# A nanobody interface, mutation by mutation

The starting design was a 116-residue nanobody set against a dinitrogenase iron-molybdenum cofactor biosynthesis domain-containing protein. All structures and binding outcomes described here were computed, and none was measured in an experiment.

Target sequence: MAKKIIIPVENQNGLEAKLAGHFGRAPYFAVIEMEENGELVSLKTVANFDEHFGGRGHAHDNILSEKPDIIIVYGMGPRGLASMAEAGVLVLKAQGNTVQEVLAAFRENKLEVIAEGCDHGHHCH

Starting nanobody: QVQLVESGGGLVQPRGSLRLSCAASGFTLNNYVVSWYRQAPGKEREMVSTIIMLFDLTNYSDSVKGRFTISRDNAKNTVYLHMNSLKPEDTAVYYCNAASPSRNPWGQGTQVTVSS

This is the structural model for those sequences.
Amino acid sequence: MAKKIIIPVENQNGLEAKLAGHFGRAPYFAVIEMEENGELVSLKTVANFDEHFGGRGHAHDNILSEKPDIIIVYGMGPRGLASMAEAGVLVLKAQGNTVQEVLAAFRENKLEVIAEGCDHGHHCH
Amino acid sequence: QVQLVESGGGLVQPRGSLRLSCAASGFTLNNYVVSWYRQAPGKEREMVSTIIMLFDLTNYSDSVKGRFTISRDNAKNTVYLHMNSLKPEDTAVYYCNAASPSRNPWGQGTQVTVSS
């Protein structure tokens, strides 16, 4: 029952890779399979085609073809959040600098949900 | 329509137990982070417990750790809060929240009163 987690990263260093600051402009994505109990099953790194072929804004749709359950990022723009919302993909705010550190915080359930805009009108920050 | 409904609150003696339920209708909880919050009269609402529904990954406030347990039942689209060793300071309205990128519904709350 492995679940798929995607994290934007700056390089191909696996668990040691630093998170990228922007999802759409990340050169790579870490694609992680993890059991419900938090056990790591696999980790692979894929290149961001939008980065390499000049199309901004398509990274979200391309990465959705990997069928993630969760995406973990420092932040995501409104277009990206809308895409994830339509796909039913959970978006969590990263804590830590590397994939390994972020997954440790995730296992402890310390990461907050990133939500699209102000859905209540008075909860915008 | 999207709705969360809490139930299971009531009056209980100190050191007693209750189980709260948070049932979702109009959507499935499977891709959500579900949390219990509580608010006592004159106090700010505080987080009690949270669960990532896709995982068996939970977190608890220090004030309830070891006494309360959050659990899920995916077949019933429901999250539970099992409250043991209840104290008068646990008296509050308990709210369920389900968070995702698209929506963040809240239940109407269920009153828990622990007699002193």

Residues are numbered sequentially along each chain, not by an antibody scheme.

The binder's second recognition loop, CDR2, lay across a partly hydrophobic patch. Its Ile52, Phe55 and Leu57 gathered around target Phe106, while its Leu54 rested on target Asp69 and Ile70. Nearby, framework Arg72 formed a salt bridge with target Glu36.

In CDR1, Asn31 hydrogen-bonded to the backbone of target Gly88, and Val33 met target Leu90 and Val113. In CDR3, Ala99 also touched Val113, and Pro101 sat against target Ala85, Leu90 and Val91.

## 1. Phenylalanine in place of Ile52

According to the prediction, phenylalanine in place of Ile52 made the binder far worse at holding the target. The isoleucine had fitted against target Phe106 and Asn109. The variant could not be placed reliably, so its contacts were unknown. A rigid ring may have been hard to accommodate among the neighbouring CDR2 side chains.

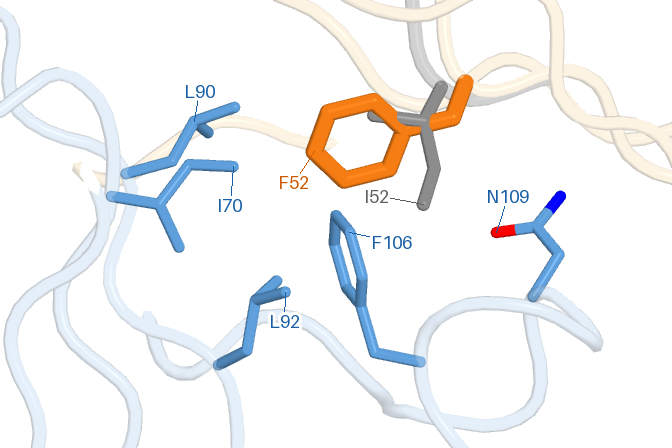
Phenylalanine (orange) in place of binder Ile52 (gray), with target residues including Phe106 and Asn109 in blue. In every panel, a dashed line is a polar contact in that particular model; only those that persist from model to model count as bonds in the text.

## 2. Valine in place of Leu57

According to the structural model, valine in place of Leu57 greatly decreased binding. Valine kept the contact with target Arg107 and the backbone hydrogen bond to target Asn109, and it now leaned on Asn109 too. Being a carbon shorter, however, it no longer reached target Phe106, and that lost hydrophobic contact probably explained the drop.

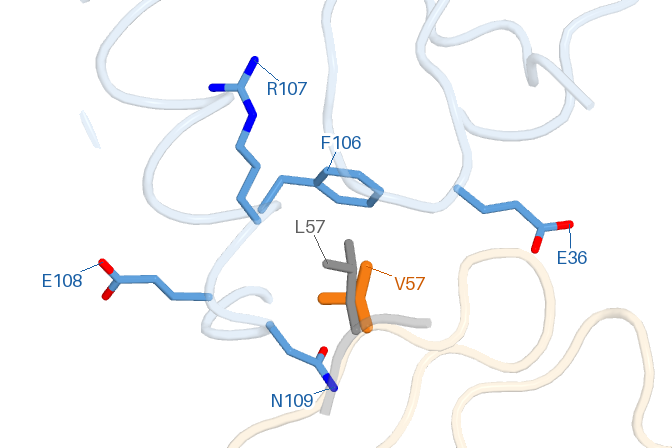
Valine in place of binder Leu57, near target Phe106, Arg107 and Asn109.

## 3. Arginine in place of Leu54, tryptophan in place of Pro101

Predicted affinity went down sharply with arginine in place of Leu54 and tryptophan in place of Pro101. The leucine had covered target Asp69 and Ile70, and the compact proline had shared a backbone hydrogen bond with target Glu116. No dependable arrangement emerged for the variant. Added bulk in either loop could have been responsible.

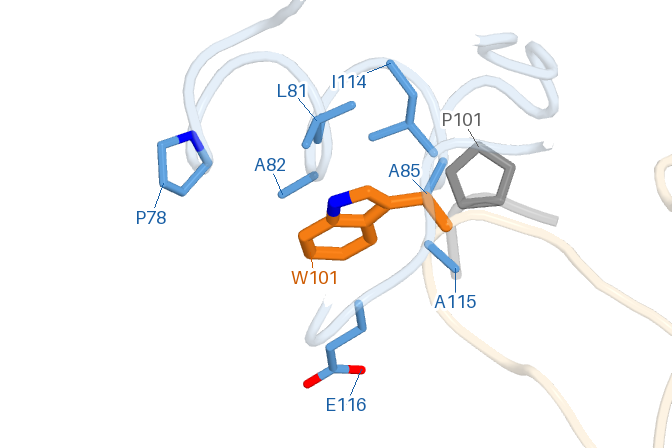
Tryptophan in place of binder Pro101, near target Leu81, Ala85 and Glu116.

## 4. Leucine in place of Ile51

The binder bearing leucine in place of Ile51 was predicted to engage the target about as tightly as the running best. Either residue at this CDR2 position only grazed target Asn109, so swapping isomers presumably changed little. Binder Leu54 lost its contact with target Ile70 at no evident cost. The mutation was not kept.

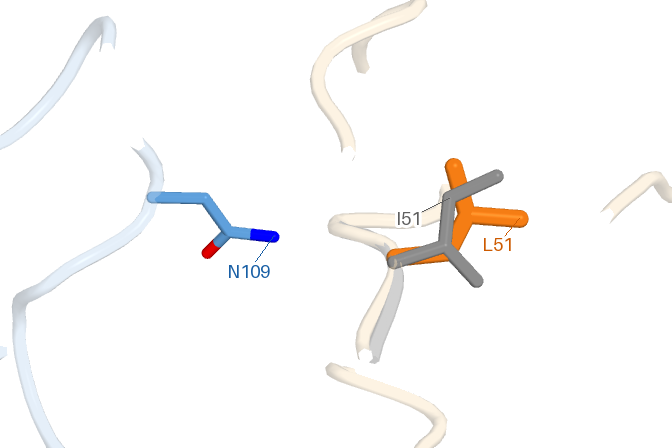
Leucine in place of binder Ile51, beside target Asn109.

## 5. Isoleucine in place of Leu54

The variant with isoleucine in place of Leu54 showed essentially unchanged binding in the model. Isoleucine preserved the contacts with target Asp69 and Ile70 and added target Lys3. Binder Asn31 gained a hydrogen bond to the Asp69 backbone, while binder Asp56 lost its backbone bond with target Glu36. These shifts may have cancelled out, and Leu54 stayed.

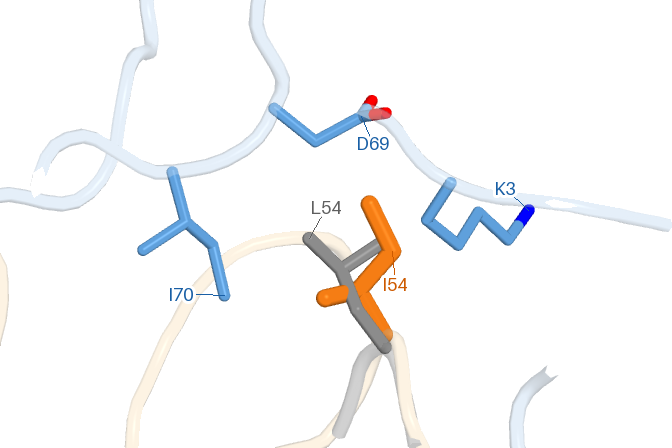
Isoleucine in place of binder Leu54, with target Lys3, Asp69 and Ile70.

## 6. Tryptophan in place of Leu54, valine in place of Leu57

Tryptophan in place of Leu54, together with valine in place of Leu57, was predicted to make the binder much worse at holding the target. The leucines had touched target Ile70 and Phe106, respectively, but the variant's placement was too uncertain to reveal new contacts. Valine alone had already been very costly in trial 2, so little could be concluded about tryptophan.

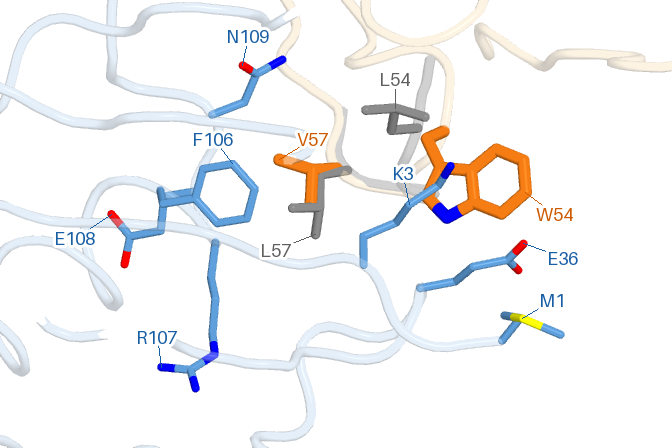
Tryptophan and valine in place of binder Leu54 and Leu57, near target Lys3, Phe106 and Arg107.

## 7. Glutamine in place of Phe55

In the structural model, glutamine in place of Phe55 decreased binding severely. The ring had nestled among the target's hydrophobic Ile5, Met34, Ile70 and Phe106, also touching Lys3, Glu35 and Glu36. With glutamine, no trustworthy complex was found. A polar amide is costly to bury without hydrogen-bond partners and was probably a poor substitute in this greasy site.

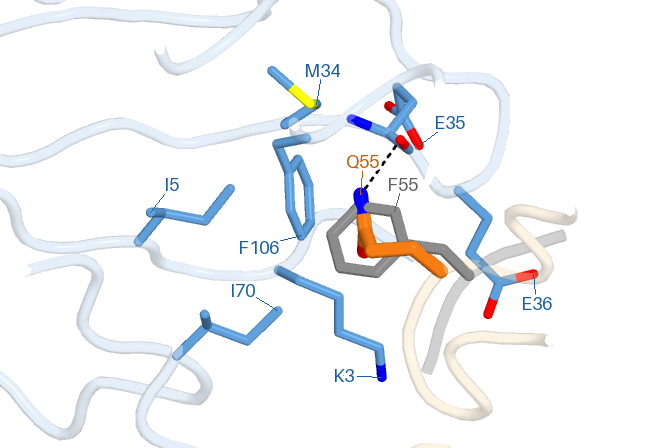
Glutamine in place of binder Phe55, among target Ile5, Met34, Ile70 and Phe106.

## 8. Lysine in place of Ala99

Predicted affinity went up with lysine in place of Ala99. This CDR3 position touched target Val113 both before and after, so the contacts did not explain the gain. Lysine's long hydrocarbon stem may have covered the valine better while leaving its charged tip in water. This variant replaced the starting design as the running best.

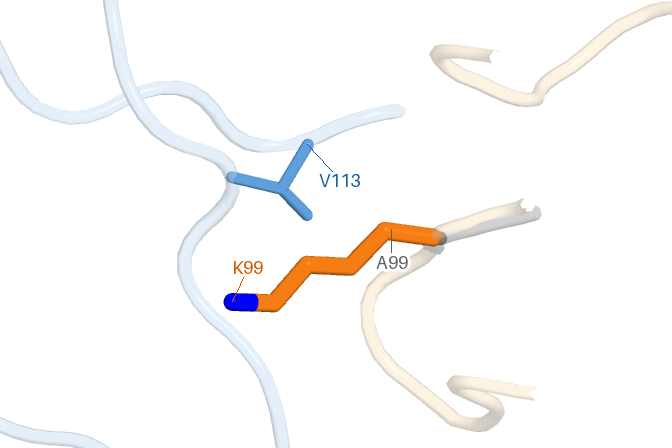
Lysine in place of binder Ala99, beside target Val113.

## 9. Valine in place of Lys99

The binder bearing valine in place of Lys99 was expected to engage the target less tightly than the running best. The partner was again target Val113. Since both alanine and valine trailed lysine, length or charge seemed more useful here than hydrophobicity alone. Lys99 was retained.

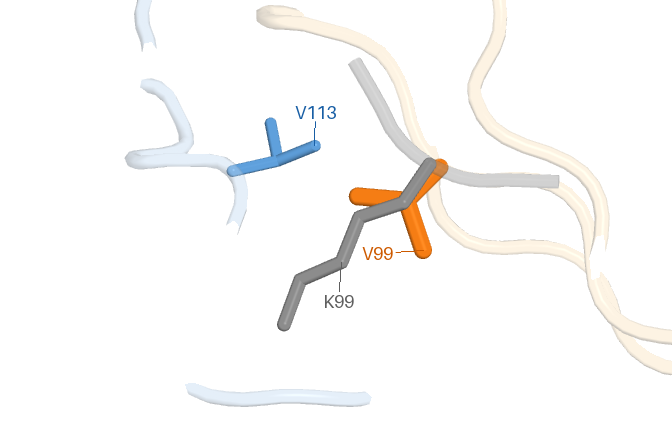
Valine in place of binder Lys99, beside target Val113.

## 10. Serine in place of Leu54, glycine in place of Asp56

The variant with serine in place of Leu54 and glycine in place of Asp56 showed much poorer predicted binding. Position 54 traded its packing against target Asp69 and Ile70 for a backbone hydrogen bond to target Lys3. Position 56 lost its backbone bond with target Glu36 and made no lasting contact. Less buried surface, a floppier loop or both could have been to blame.

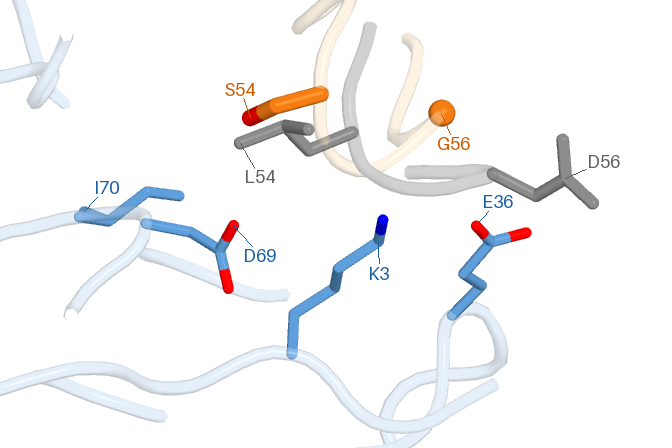
Serine and glycine in place of binder Leu54 and Asp56, with target Lys3, Glu36, Asp69 and Ile70.

## 11. Proline in place of Asp56, alanine in place of Lys99

According to the prediction, proline in place of Asp56 and alanine in place of Lys99 weakened the binder's hold. Proline, which lacks an amide hydrogen, rested against target Glu36 without the former backbone bond. Alanine still touched target Val113, but it reversed the favorable mutation of trial 8. That alone might have accounted for the decline, leaving proline's effect unclear.

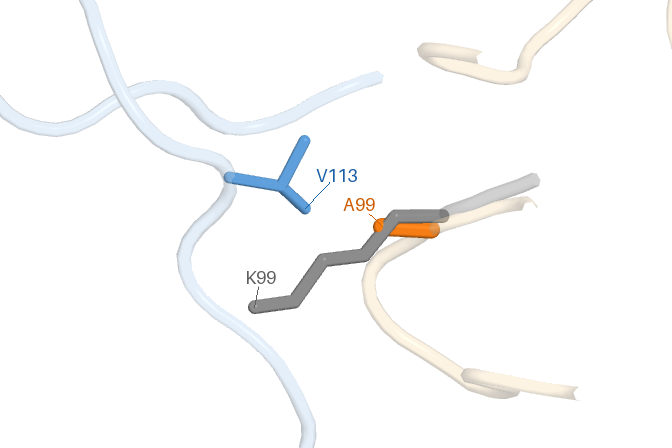
Alanine in place of binder Lys99, beside target Val113.

## 12. Leucine in place of Ile52, phenylalanine in place of Leu57

According to the structural model, leucine in place of Ile52 and phenylalanine in place of Leu57 increased binding. Leu52 stayed against target Phe106 but let go of target Asn109. Phe57 preserved the old leucine's contacts and backbone hydrogen bond, and extended its packing to target Met34, Gly38 and Asn109.

The ring's broader coverage was a plausible source of the gain, although the altered branching at position 52 may also have mattered. Neither mutation was tested alone, and both joined Lys99 in the running best.

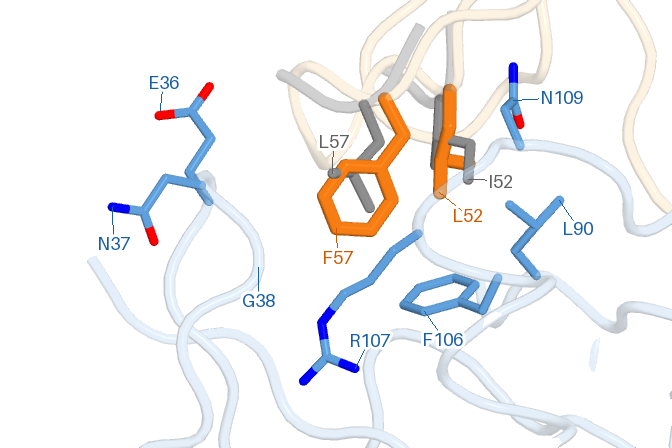
Leucine and phenylalanine in place of binder Ile52 and Leu57, near target Gly38, Phe106, Arg107 and Asn109.

## 13. Tryptophan in place of Phe57

Computed affinity fell steeply with tryptophan in place of Phe57. The larger ring still met target Phe106, and it reached target Glu36 and hydrogen-bonded to its backbone, but it lost target Met34. Elsewhere, binder Thr50 lost its backbone bond to target Asn109, and binder Phe55 parted from target Glu35.

The indole probably nudged the loop out of position. Neither the new bond nor the separation of like charges on binder Asp56 and target Glu36 appeared to compensate, and Phe57 stayed.

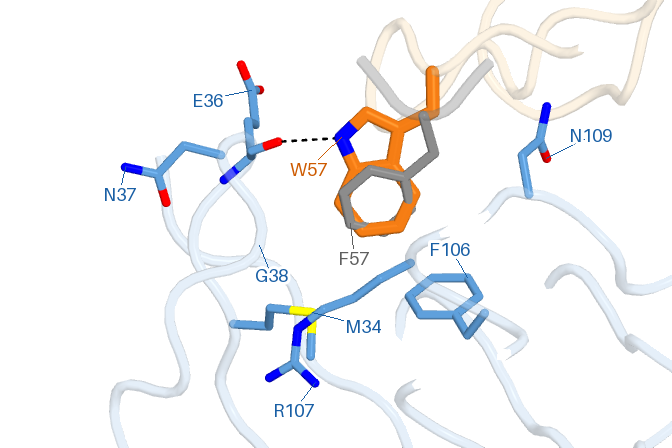
Tryptophan in place of binder Phe57, near target Met34, Glu36, Phe106 and Asn109.

## 14. Threonine in place of Pro101

The binder bearing threonine in place of Pro101 was predicted to engage the target more tightly than the running best. In that design, proline had lain against target Leu90 and Val91. Threonine instead met the target's helical Leu81, Met84 and Ala85 and hydrogen-bonded to the backbone of target Val89 and Val91. It also made the backbone bond with target Glu116 seen in the starting design, and binder Leu54 picked up target Lys3.

Threonine offers a methyl group for packing and a hydroxyl for hydrogen bonding, which likely suited a site where nonpolar side chains bordered exposed backbone. The mutation was carried forward.

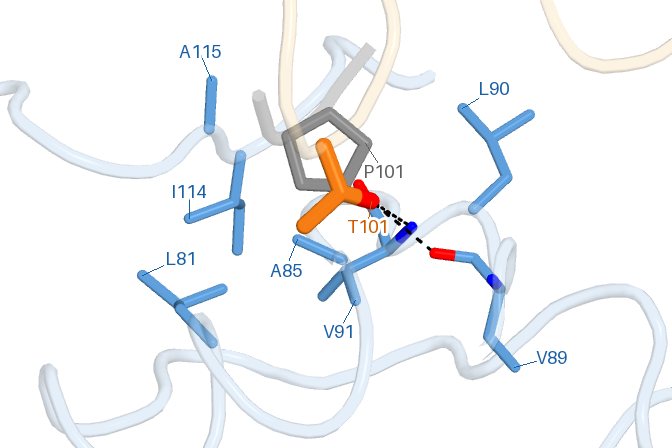
Threonine in place of binder Pro101, near target Leu81, Ala85, Val89 and Val91.

## 15. Glutamate in place of Ile51

The variant with glutamate in place of Ile51 showed about the same modelled binding. Like isoleucine, glutamate merely brushed target Asn109, although binder Asp56 gained a contact with target Glu36. Tolerance of both leucine and a charged residue suggested that this side chain contributed little to the interface. The running best kept Ile51.

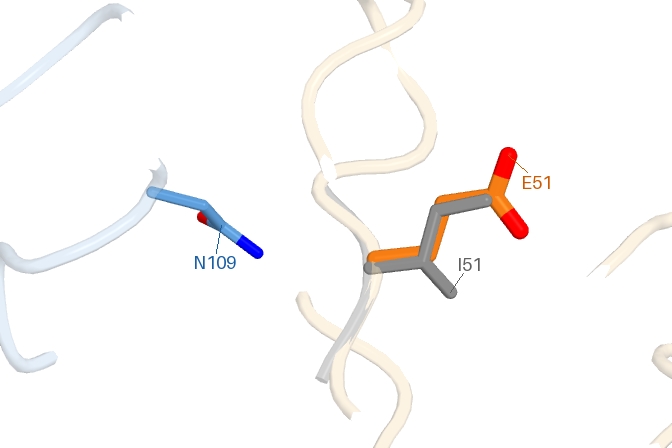
Glutamate in place of binder Ile51, beside target Asn109.

## 16. Tyrosine in place of Leu52, valine in place of Phe57

Tyrosine in place of Leu52 and valine in place of Phe57 were predicted to make the binder worse at holding the target. Tyrosine kept target Phe106 and added target Leu92 and Asn109, whereas valine gave up target Met34, Asn37, Gly38 and Phe106. Binder Asn31, Val33 and Thr50 gained contacts, but binder Leu54 slipped off target Ile70.

As in trial 2, valine seemed too short. Its small size may have left room for a ring at position 52, unlike in trial 1, but the effects could not be separated. Neither mutation was kept.

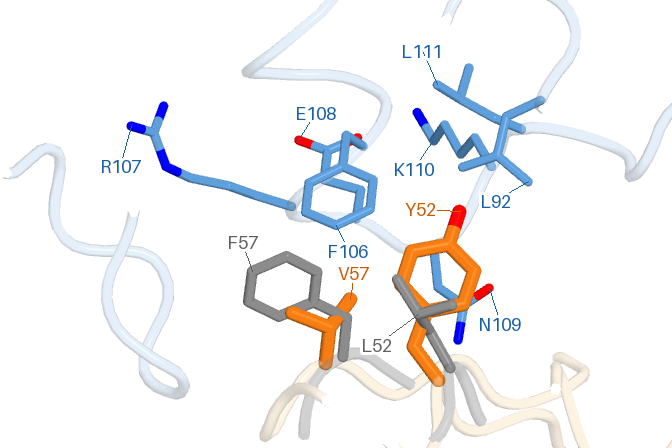
Tyrosine and valine in place of binder Leu52 and Phe57, near target Leu92, Phe106 and Asn109.

## What this target wants from a binder

The best design overall came from trial 14 and carried Leu52, Phe57, Lys99 and Thr101. Its predicted binding was far better than that of the starting design, and its interface was modelled with confidence.

Final nanobody: QVQLVESGGGLVQPRGSLRLSCAASGFTLNNYVVSWYRQAPGKEREMVSTILMLFDFTNYSDSVKGRFTISRDNAKNTVYLHMNSLKPEDTAVYYCNAKSTSRNPWGQGTQVTVSS

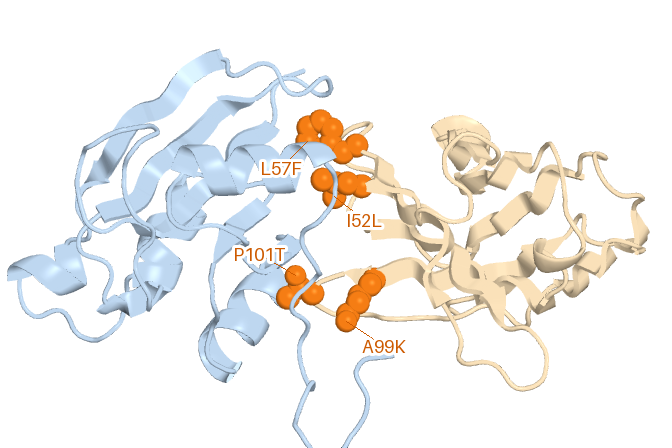
The whole final complex, with the target pale blue, the binder pale orange and the side chains that differ from the start as orange spheres.

The predictions favored a closely fitted hydrophobic CDR2 over target Met34, Ile70 and Phe106. That meant phenylalanine at binder position 55, phenylalanine at 57 paired with leucine at 52, and leucine or isoleucine at 54. In CDR3, they favored lysine at 99 beside target Val113, and threonine at 101, where it could both pack and bond to the target's backbone. Position 51 tolerated both replacements tried.

The predictions argued against glutamine at binder position 55, the short valine or bulky tryptophan at 57, phenylalanine at 52 alongside Leu57, and small nonpolar residues at 99. Arginine, tryptophan or serine at 54, glycine or proline at 56, and tryptophan at 101 appeared only in unfavorable pairs, so the case against each was less certain.